# Editing a minibinder against a VapC family toxin

The target was a type II toxin-antitoxin system VapC family toxin from a Chloroflexota bacterium.

Target sequence: MSDSLHRISVDTNVVSAIVRENEYGASYLQLLDGFTPALTYFVRGELAAARWNRPRQTRLDALLAEYRYLPDPNERTIEAFVRVTAAATSLGFGAAIGTDLWILAQTNALGLPLMSHDSNAIRTAERAGIAYFTLNRRALAQIEQDRAALT

Starting binder sequence: MTLKISELTPEERKAVEEAKKKHPSGKYLLIKDENGKPVGVVPANPDLVMGGPPEVIEVEVEE

This is the structural model for those sequences.
């Protein structure tokens, strides 16, 4: 049953939306039921480093009990990092996209789609050829602008 | 492309029926990889933005 559902790499901001129960959280949770949600090494680190109040920590722990952990980064992750960095650079991003590059790198190295709410991560994913899913509608307009700038 | 559930393969139909049990909806998005294998099913959502290699087929549930 669950083997028929593809793994999807879930960005920290999506987990945060669900844990914080913001305006997108319930919708992301519903969308993730259509996939096998999985966490990169780097998202796991970001979630562990964050400060959560008790109710949010309880919700996070419940999610983490169900989510898959992706294989540890390796040399293929580094090769992917070079590719996603080139994509980010072509969009004019530098340090501003930060740790999202490693999240994208592990996602790309494993050939997985990304679910993220960060428009710059989504723009970089598009440029790098990573399949993506987002409820951030600003990303659509930004991607259209990015494509137009190439012509 | 929009298909009805009756037009899906048995594997595709099983995936959509499982999603329907979890989240009843009149329309689903069936996501297939580059080899045509079903990899995900989500209720249609007008705010969802997606792109990249996966093929997406709308599936309409007949009520």
């Amino acid at each position: 049953m669950s083997d028929s559902l593809h793994r999807i790499s879930v960005d920290t901001n999506v987990v945060s939306a669900i844990v914080r129960e913001n305006e997108y959280g319930a919708s992301y949770l519903q969308l993730l039921d259509g996939f096998t949600p999985a966490l990169t090494y780097f998202v796991r680190g970001e979630l562990a480093a964050a400060r959560w109040n008790r109710p949010r920590q309880t919700r996070l722990d419940a999610l983490l009990a169900e989510y898959r952990y992706l294989p540890d980064p390796n040399e293929r992750t580094i090769e992917a990092f070079v590719r996603v960095t080139a994509a980010a650079t072509s969009l004019g991003f530098g340090a501003a996209i930060g740790t999202d590059l490693w999240i994208l790198a592990q996602t790309n190295a494993l050939g997985l789609p990304l679910m993220s709410h960060d428009s710059n991560a989504i723009r970089t994913a598009e440029r790098a050829g990573i399949a993506y899913f987002t409820l951030n509608r600003r990303a659509l307009a930004q991607i259209e602008q990015d494509r137009a700038a190439l012509t | 492309m929009t298909l009805k559930i009756s037009e899906l393969t048995p594997e595709e139909r099983k995936a959509v029926e499982e999603a329907k049990k979890k989240h009843p909806s009149g329309k689903y998005l069936l996501i297939k990889d580059e080899n045509g294998k079903p990899v995900g099913v989500v209720p249609a959502n007008p705010d969802l933005v997606m792109g990249g290699p996966p093929e997406v087929i709308e599936v309409e549930v007949e009520e």

All structures and outcomes came from computing and comparing predicted interfaces, and none was measured.

## 1. Val39Ile

Val39Ile, in the binder's third strand, was predicted to improve binding over the starting sequence. Valine had rested against target His6 and shared a backbone hydrogen bond with it. Isoleucine kept the contact but lost the bond, so its extra methyl group may have suited this target loop well enough to compensate. The variant became the working design.

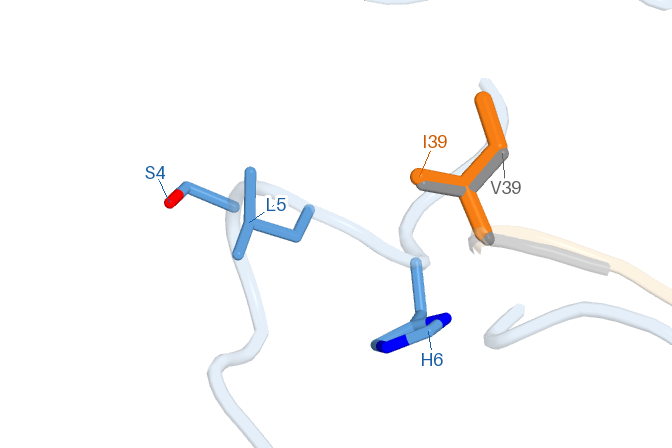
Val39Ile is shown beside target Ser4, Leu5 and His6, with the old side chain in gray, the new one in orange and target residues in blue. In every panel, a dashed line is a polar contact in that particular model; some don't hold up in repeat predictions, and the text doesn't count them.

## 2. His23Asn/Val42Thr

His23Asn/Val42Thr was predicted to be deleterious and was set aside. In a binder loop, Asn23 preserved histidine's contact with target Gln30 and its hydrogen bond to target Asp33, but no longer lay against the latter. In the third strand, Thr42 stayed beside target Leu31 and hydrogen-bonded to its backbone, while losing target Phe35. A hydroxyl may have been a poor match for these nonpolar neighbors, although neither edit was tested alone.

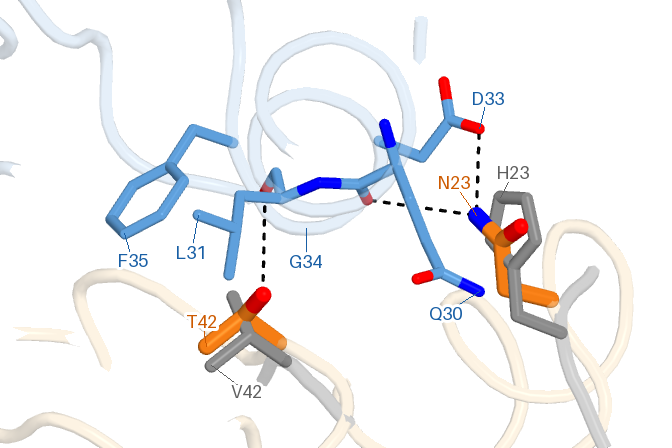
His23Asn/Val42Thr is shown with target Gln30, Leu31, Asp33, Gly34 and Phe35.

## 3. Asp47Gln/Leu48Tyr

The adjacent loop edits Asp47Gln/Leu48Tyr were predicted to impair binding severely, and the working design stood. Asp47 had touched target Arg137, while Leu48 had nestled against target Leu31 and Leu135. The variant could not be placed reliably on the target, so its contacts were unknown. Removing a negative charge near arginine and crowding the leucines with a bulky ring were both plausible causes.

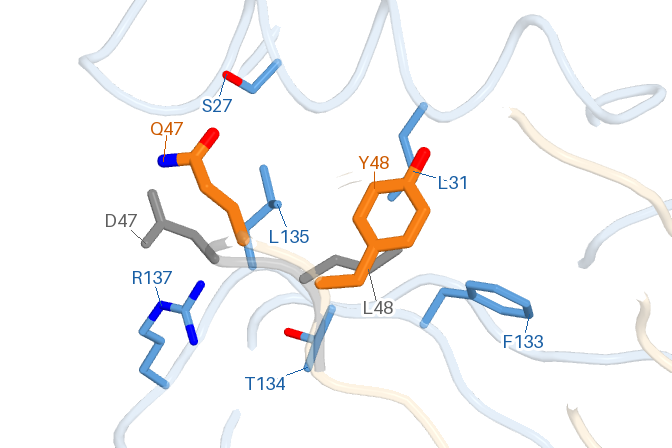
Asp47Gln/Leu48Tyr appears with target Ser27, Leu31, Phe133, Thr134, Leu135 and Arg137.

## 4. Gly40Ser

Gly40Ser, in the third strand, was predicted to be beneficial and joined the working design. Glycine, which has no side chain, had only grazed target Gly34 and Phe35. Serine hydrogen-bonded to the backbone of that glycine and settled against the phenylalanine, which in turn lost contact with binder Ile31. A small polar side chain apparently made good use of the space beside this target loop.

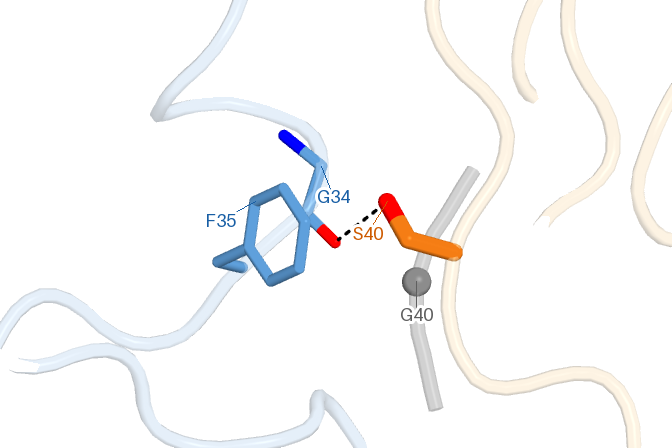
Gly40Ser is shown next to target Gly34 and Phe35.

## 5. Ser6Arg/His23Asn/Asn45Leu/Glu62Asp

Improved binding was predicted for Ser6Arg/His23Asn/Asn45Leu/Glu62Asp, and all four loop edits were carried forward. Asn45 had scarcely reached target Ser27 and Leu135, whereas Leu45 lay against both and against target Leu31. Asn23 again kept the contact with target Gln30 and the hydrogen bond to target Asp33. Binder positions 6 and 62 had no lasting contacts before or after.

Elsewhere, binder Lys22 met target Asp33 and binder Asp47 met target Leu135, while binder Pro43 and Pro53 drew away from target Gln30 and Ala131, respectively. Covering the target's leucines with another leucine was the likeliest source of the gain, but this variant did not isolate it.

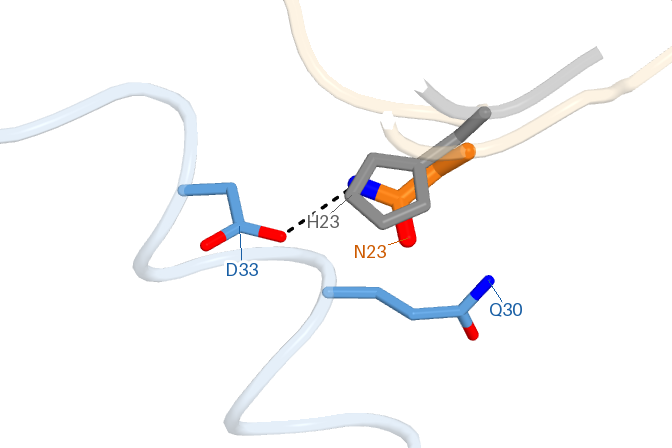
His23Asn is shown with target Gln30 and Asp33.

## 6. Asp47Ala

The loop edit Asp47Ala was predicted to be strongly deleterious and was dropped. Aspartate had contacted target Leu135 and Arg137, but alanine reached only the arginine. Binder Lys22 also lost its hydrogen bond to the backbone of target Asp33, and new contacts from binder Pro53 and Pro54 to target Ala131 did not compensate. Alanine probably lacked the reach, the charge or both that this site favored.

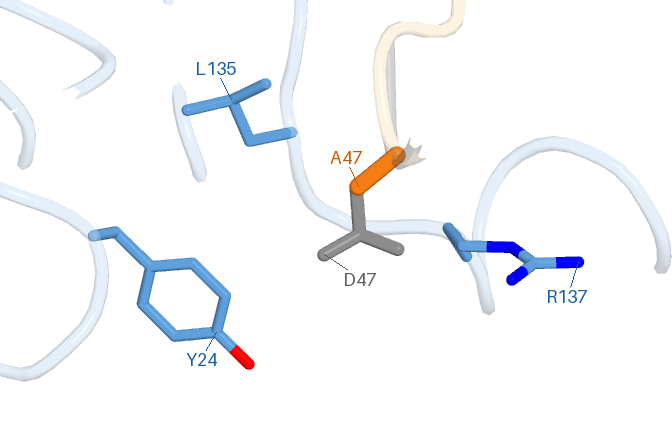
Asp47Ala appears with target Tyr24, Leu135 and Arg137.

## 7. Pro46Tyr

Pro46Tyr, in the same loop, was predicted to impair binding greatly, so proline stayed. Its backbone had hydrogen-bonded to target Arg137, which tyrosine only brushed. Binder Lys22 lost contact with target Asp33, although binder Val42, Pro53 and Pro54 gained contacts. Because proline restricts backbone rotation, it may have held the loop in a shape that presented its neighbors to the target.

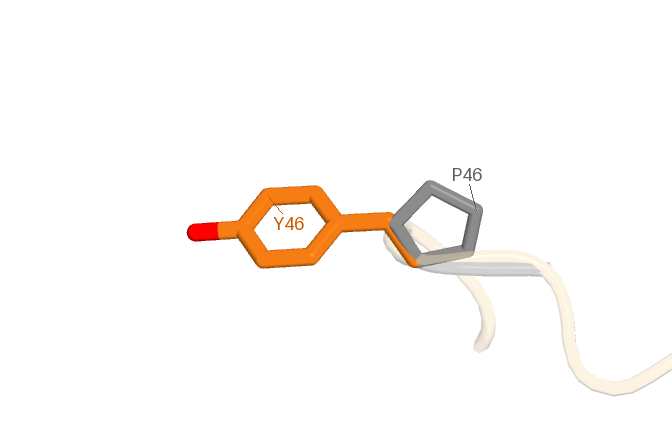
Pro46Tyr is shown with no target residue close enough to be drawn.

## 8. Ile31Val

Ile31Val, in the second strand, was predicted to be neutral, and the working design kept isoleucine. Both side chains leaned on target Phe133, suggesting that the extra methyl group was dispensable there. A new hydrogen bond from binder Asn23 to target Gln30 and a contact between binder Pro53 and target Ala131 brought no clear benefit.

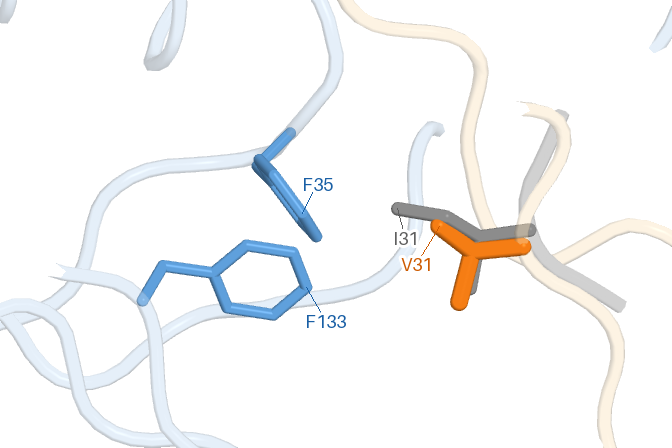
Ile31Val is shown beside target Phe35 and Phe133.

## 9. Pro43Phe/Val49Ile

A strongly deleterious effect was predicted for Pro43Phe/Val49Ile, and neither edit was kept. In the third strand, Phe43 rested on target Gln30, which proline had hardly reached. In the fourth, Ile49 retained valine's backbone hydrogen bond to target Thr134 and its contacts with target Thr134 and Leu140, adding target Arg137.

However, binder Asn23 lost its hold on target Gln30 and Asp33, and binder Lys22 exchanged its hydrogen bond to that aspartate's backbone for a salt bridge. The larger side chains may have gained local contact at the cost of displacing this polar group of residues.

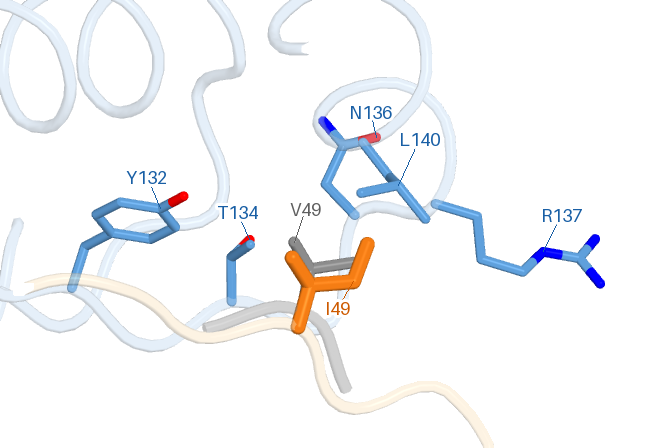
Val49Ile appears with target Tyr132, Thr134, Asn136, Arg137 and Leu140.

## 10. Leu3Lys/Leu29Phe

Leu3Lys/Leu29Phe, in the first and second strands, was predicted to improve binding and became the working design. Neither position had a persistent target contact before or after, so direct contacts did not explain the result. Binder Asn23 gained a hydrogen bond to the backbone of target Gln30, and binder Val42 and Pro53 met target Phe35 and Ala131, respectively. Binder Pro46 lost its bond to target Arg137, and binder Leu48 left target Phe133. A small adjustment of the binder's fold was one possible cause.

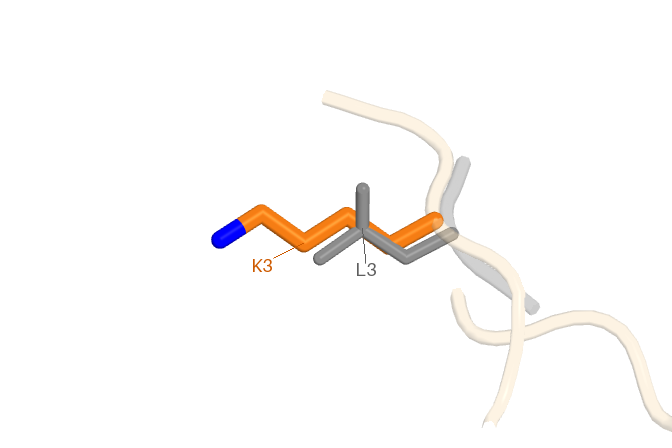
Leu3Lys is shown with no target residue near enough to appear.

## 11. Asn23Leu/Ile31Lys/Leu45His/Pro53Arg

Asn23Leu/Ile31Lys/Leu45His/Pro53Arg was predicted to impair binding severely and was discarded. No dependable bound arrangement emerged, leaving only the old contacts as a guide. Leu23 could not have reproduced asparagine's side-chain hydrogen bonding near target Gln30 and Asp33. The other edits put charged or polar groups where Ile31 had met target Phe133, Leu45 the target's leucines, and Pro53 target Ala131. Any of these mismatches could have contributed.

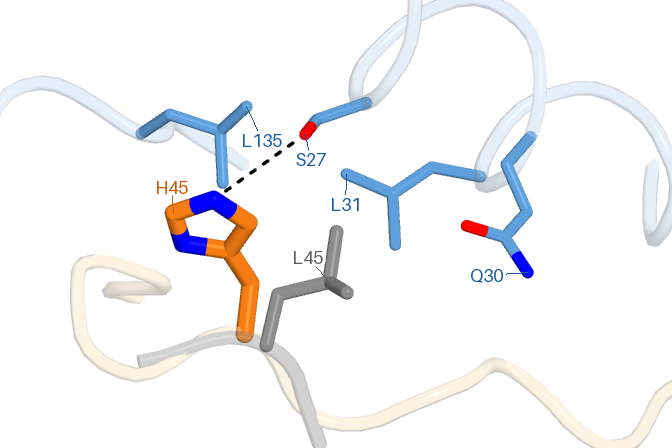
Leu45His is shown with target Ser27, Gln30, Leu31 and Leu135.

## 12. Lys3Leu/Leu45Asp

Lys3Leu/Leu45Asp was predicted to be highly deleterious, leaving the working design unchanged. Binder position 3, restored to leucine, still made no stable contact. Leu45 had covered target Ser27, Leu31 and Leu135, but Asp45 merely skimmed the last, and binder Lys22, Asn23 and Val42 also lost interactions. The cost of placing a carboxylate against nonpolar side chains was the simplest explanation, though an indirect effect of the reversion could not be excluded.

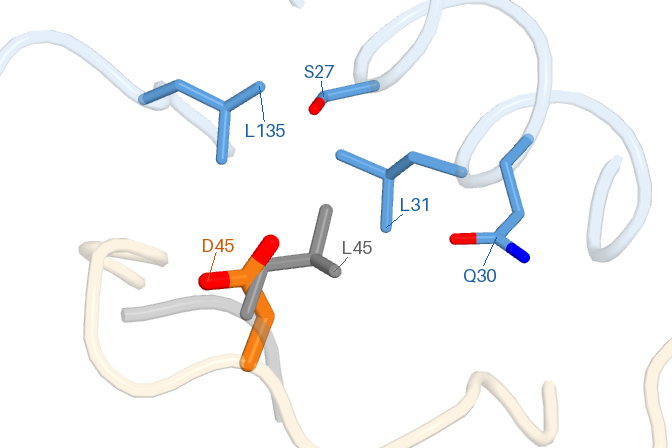
Leu45Asp appears beside target Ser27, Gln30, Leu31 and Leu135.

## 13. Glu55Ile

Glu55Ile, in the fifth strand, was predicted to impair binding and was not adopted. Neither glutamate nor isoleucine engaged the target consistently, so the contacts offered no explanation.

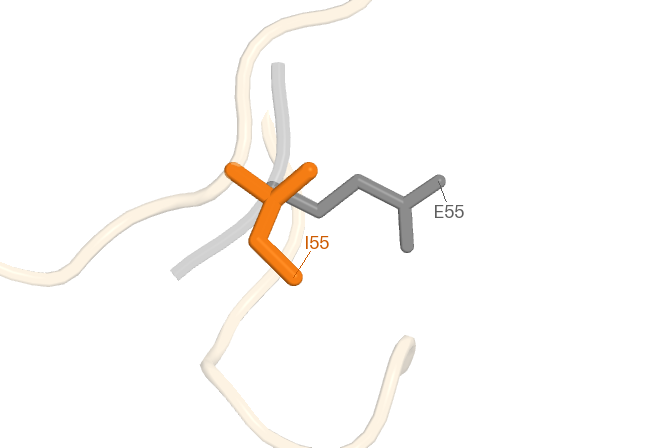
Glu55Ile is shown with no target residue within drawing range.

## 14. Ile31Val/Pro54Ile

Ile31Val/Pro54Ile was predicted to be beneficial, and both edits entered the working design. Val31 stayed against target Phe133. In the fifth strand, Ile54 lightly touched target Ala131, where proline had lacked a lasting contact. Binder Pro53 now also reached target Gly129 and Ile130, and binder Leu45 reached target Gln30. Since Ile31Val alone had been neutral in an earlier working design, Pro54Ile was the likelier contributor, perhaps by letting its neighbor settle closer. A joint effect remained possible.

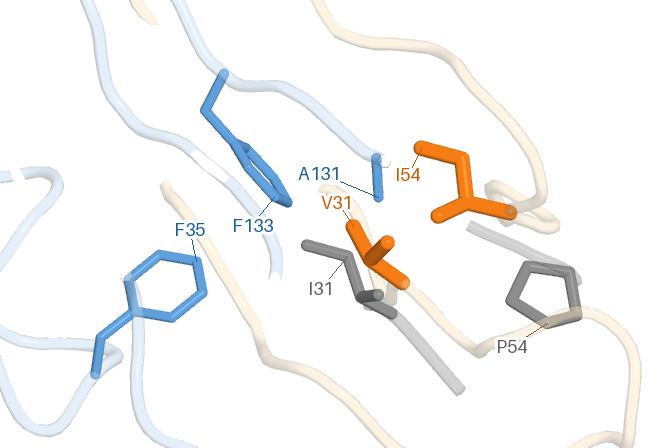
Ile31Val/Pro54Ile is shown with target Phe35, Ala131 and Phe133.

## 15. Ile39Ser/Asp47Tyr

Impaired binding was predicted for Ile39Ser/Asp47Tyr, and the pair was rejected. Ser39 kept the third strand's contact with target His6 and restored the backbone hydrogen bond. In the loop, Tyr47 still touched target Arg137, but lost target Leu135 and the salt bridge that aspartate had been making with the arginine. Binder Lys22, Asn23 and Ser40 also lost hydrogen bonds to the target's backbone. Either the missing charge or the smaller side chain at position 39 could have been responsible.

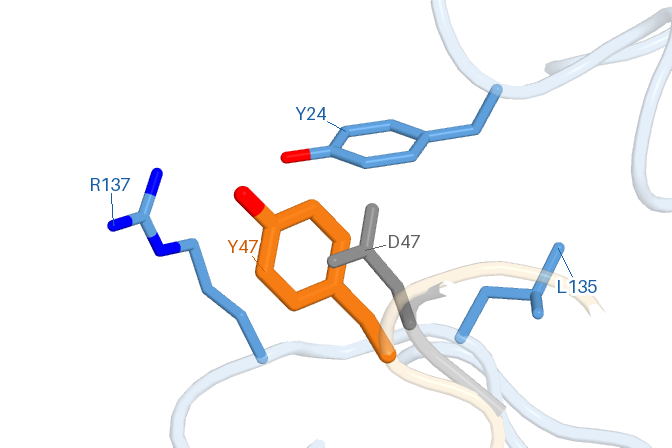
Asp47Tyr appears with target Tyr24, Leu135 and Arg137.

## 16. Leu45Val

The loop edit Leu45Val was predicted to leave binding essentially unchanged, and leucine was retained. Valine maintained the contacts with target Ser27, Gln30 and Leu31 but fell short of target Leu135. Nonpolar cover of the target helix seemed to matter more here than the extra reach.

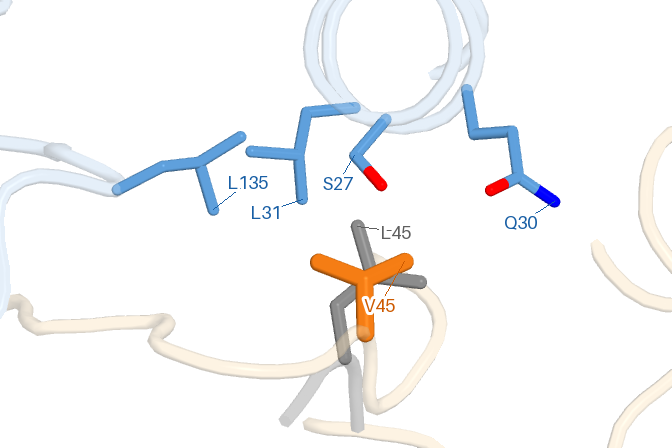
Leu45Val is shown beside target Ser27, Gln30, Leu31 and Leu135.

## 17. Asp47Arg

Asp47Arg, a charge reversal in the same loop, was predicted to be neutral, so aspartate remained. Arginine gave up the salt bridge to target Arg137 but formed one with target Glu23, and lay against target Tyr24, Leu135 and Arg137. Binder Leu45 and Leu48 both lost contact with target Leu135. The long side chain had apparently found a different charged partner, with gains and losses roughly balancing.

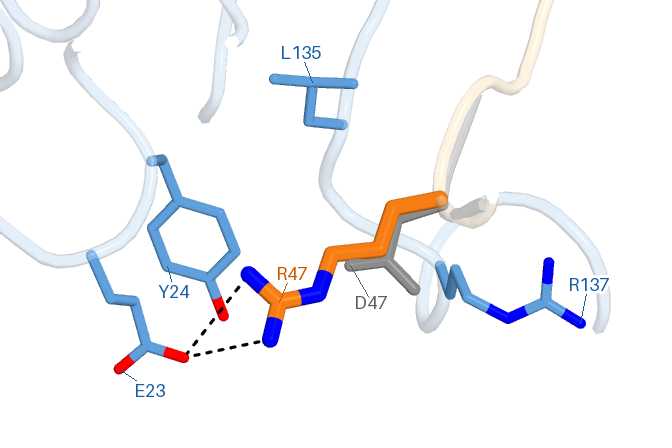
Asp47Arg appears with target Glu23, Tyr24, Leu135 and Arg137.

## The final design and what the predictions favored

The best design overall was variant 14, predicted to bind far better than the start. It carried Leu3Lys/Ser6Arg/His23Asn/Leu29Phe/Ile31Val/Val39Ile/Gly40Ser/Asn45Leu/Pro54Ile/Glu62Asp.

Final binder sequence: MTKKIRELTPEERKAVEEAKKKNPSGKYFLVKDENGKPISVVPALPDLVMGGPIEVIEVEVDE

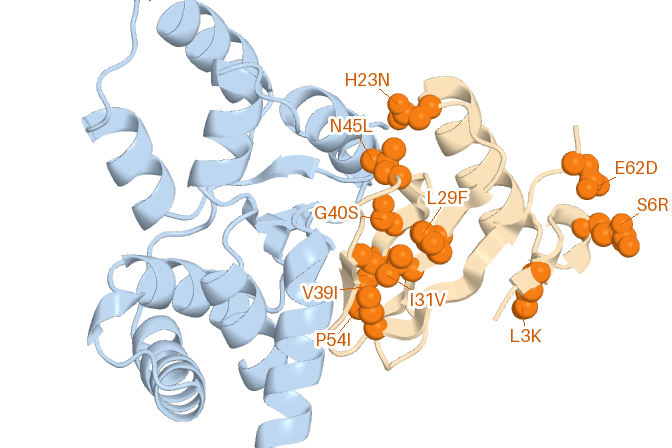
The whole final complex is shown with the target in pale blue, the binder in pale orange and the side chains that differ from the start as orange spheres.

The predictions favored nonpolar side chains over the patch formed by target Leu31, Phe35, Phe133 and Leu135. Binder Val31, Val42, Leu45, Leu48 and Met50 supplied them, with isoleucine or valine tolerated at position 31 and leucine or valine at 45. Alongside, binder Val49 and Gly51 paired backbone to backbone with target Thr134 and Tyr132, and binder Pro53 covered target Gly129 to Ala131. Beside target His6, isoleucine was preferred to valine at binder position 39.

Around this patch, the favored design used polar residues: binder Lys22 and Asn23 for hydrogen bonds around target Gln30 and Asp33, and a small serine at position 40 for the backbone of target Gly34. Binder position 47 fared best with a charged side chain that could touch target Leu135 and reach an opposite charge.

The predictions argued most directly against alanine at binder position 47, tyrosine in place of Pro46 and isoleucine in place of Glu55. On the less certain evidence of combined edits, they also discouraged polar or charged residues at binder positions 31, 42 and 45, a nonpolar one at 23, and added bulk at 43, 48 and 49.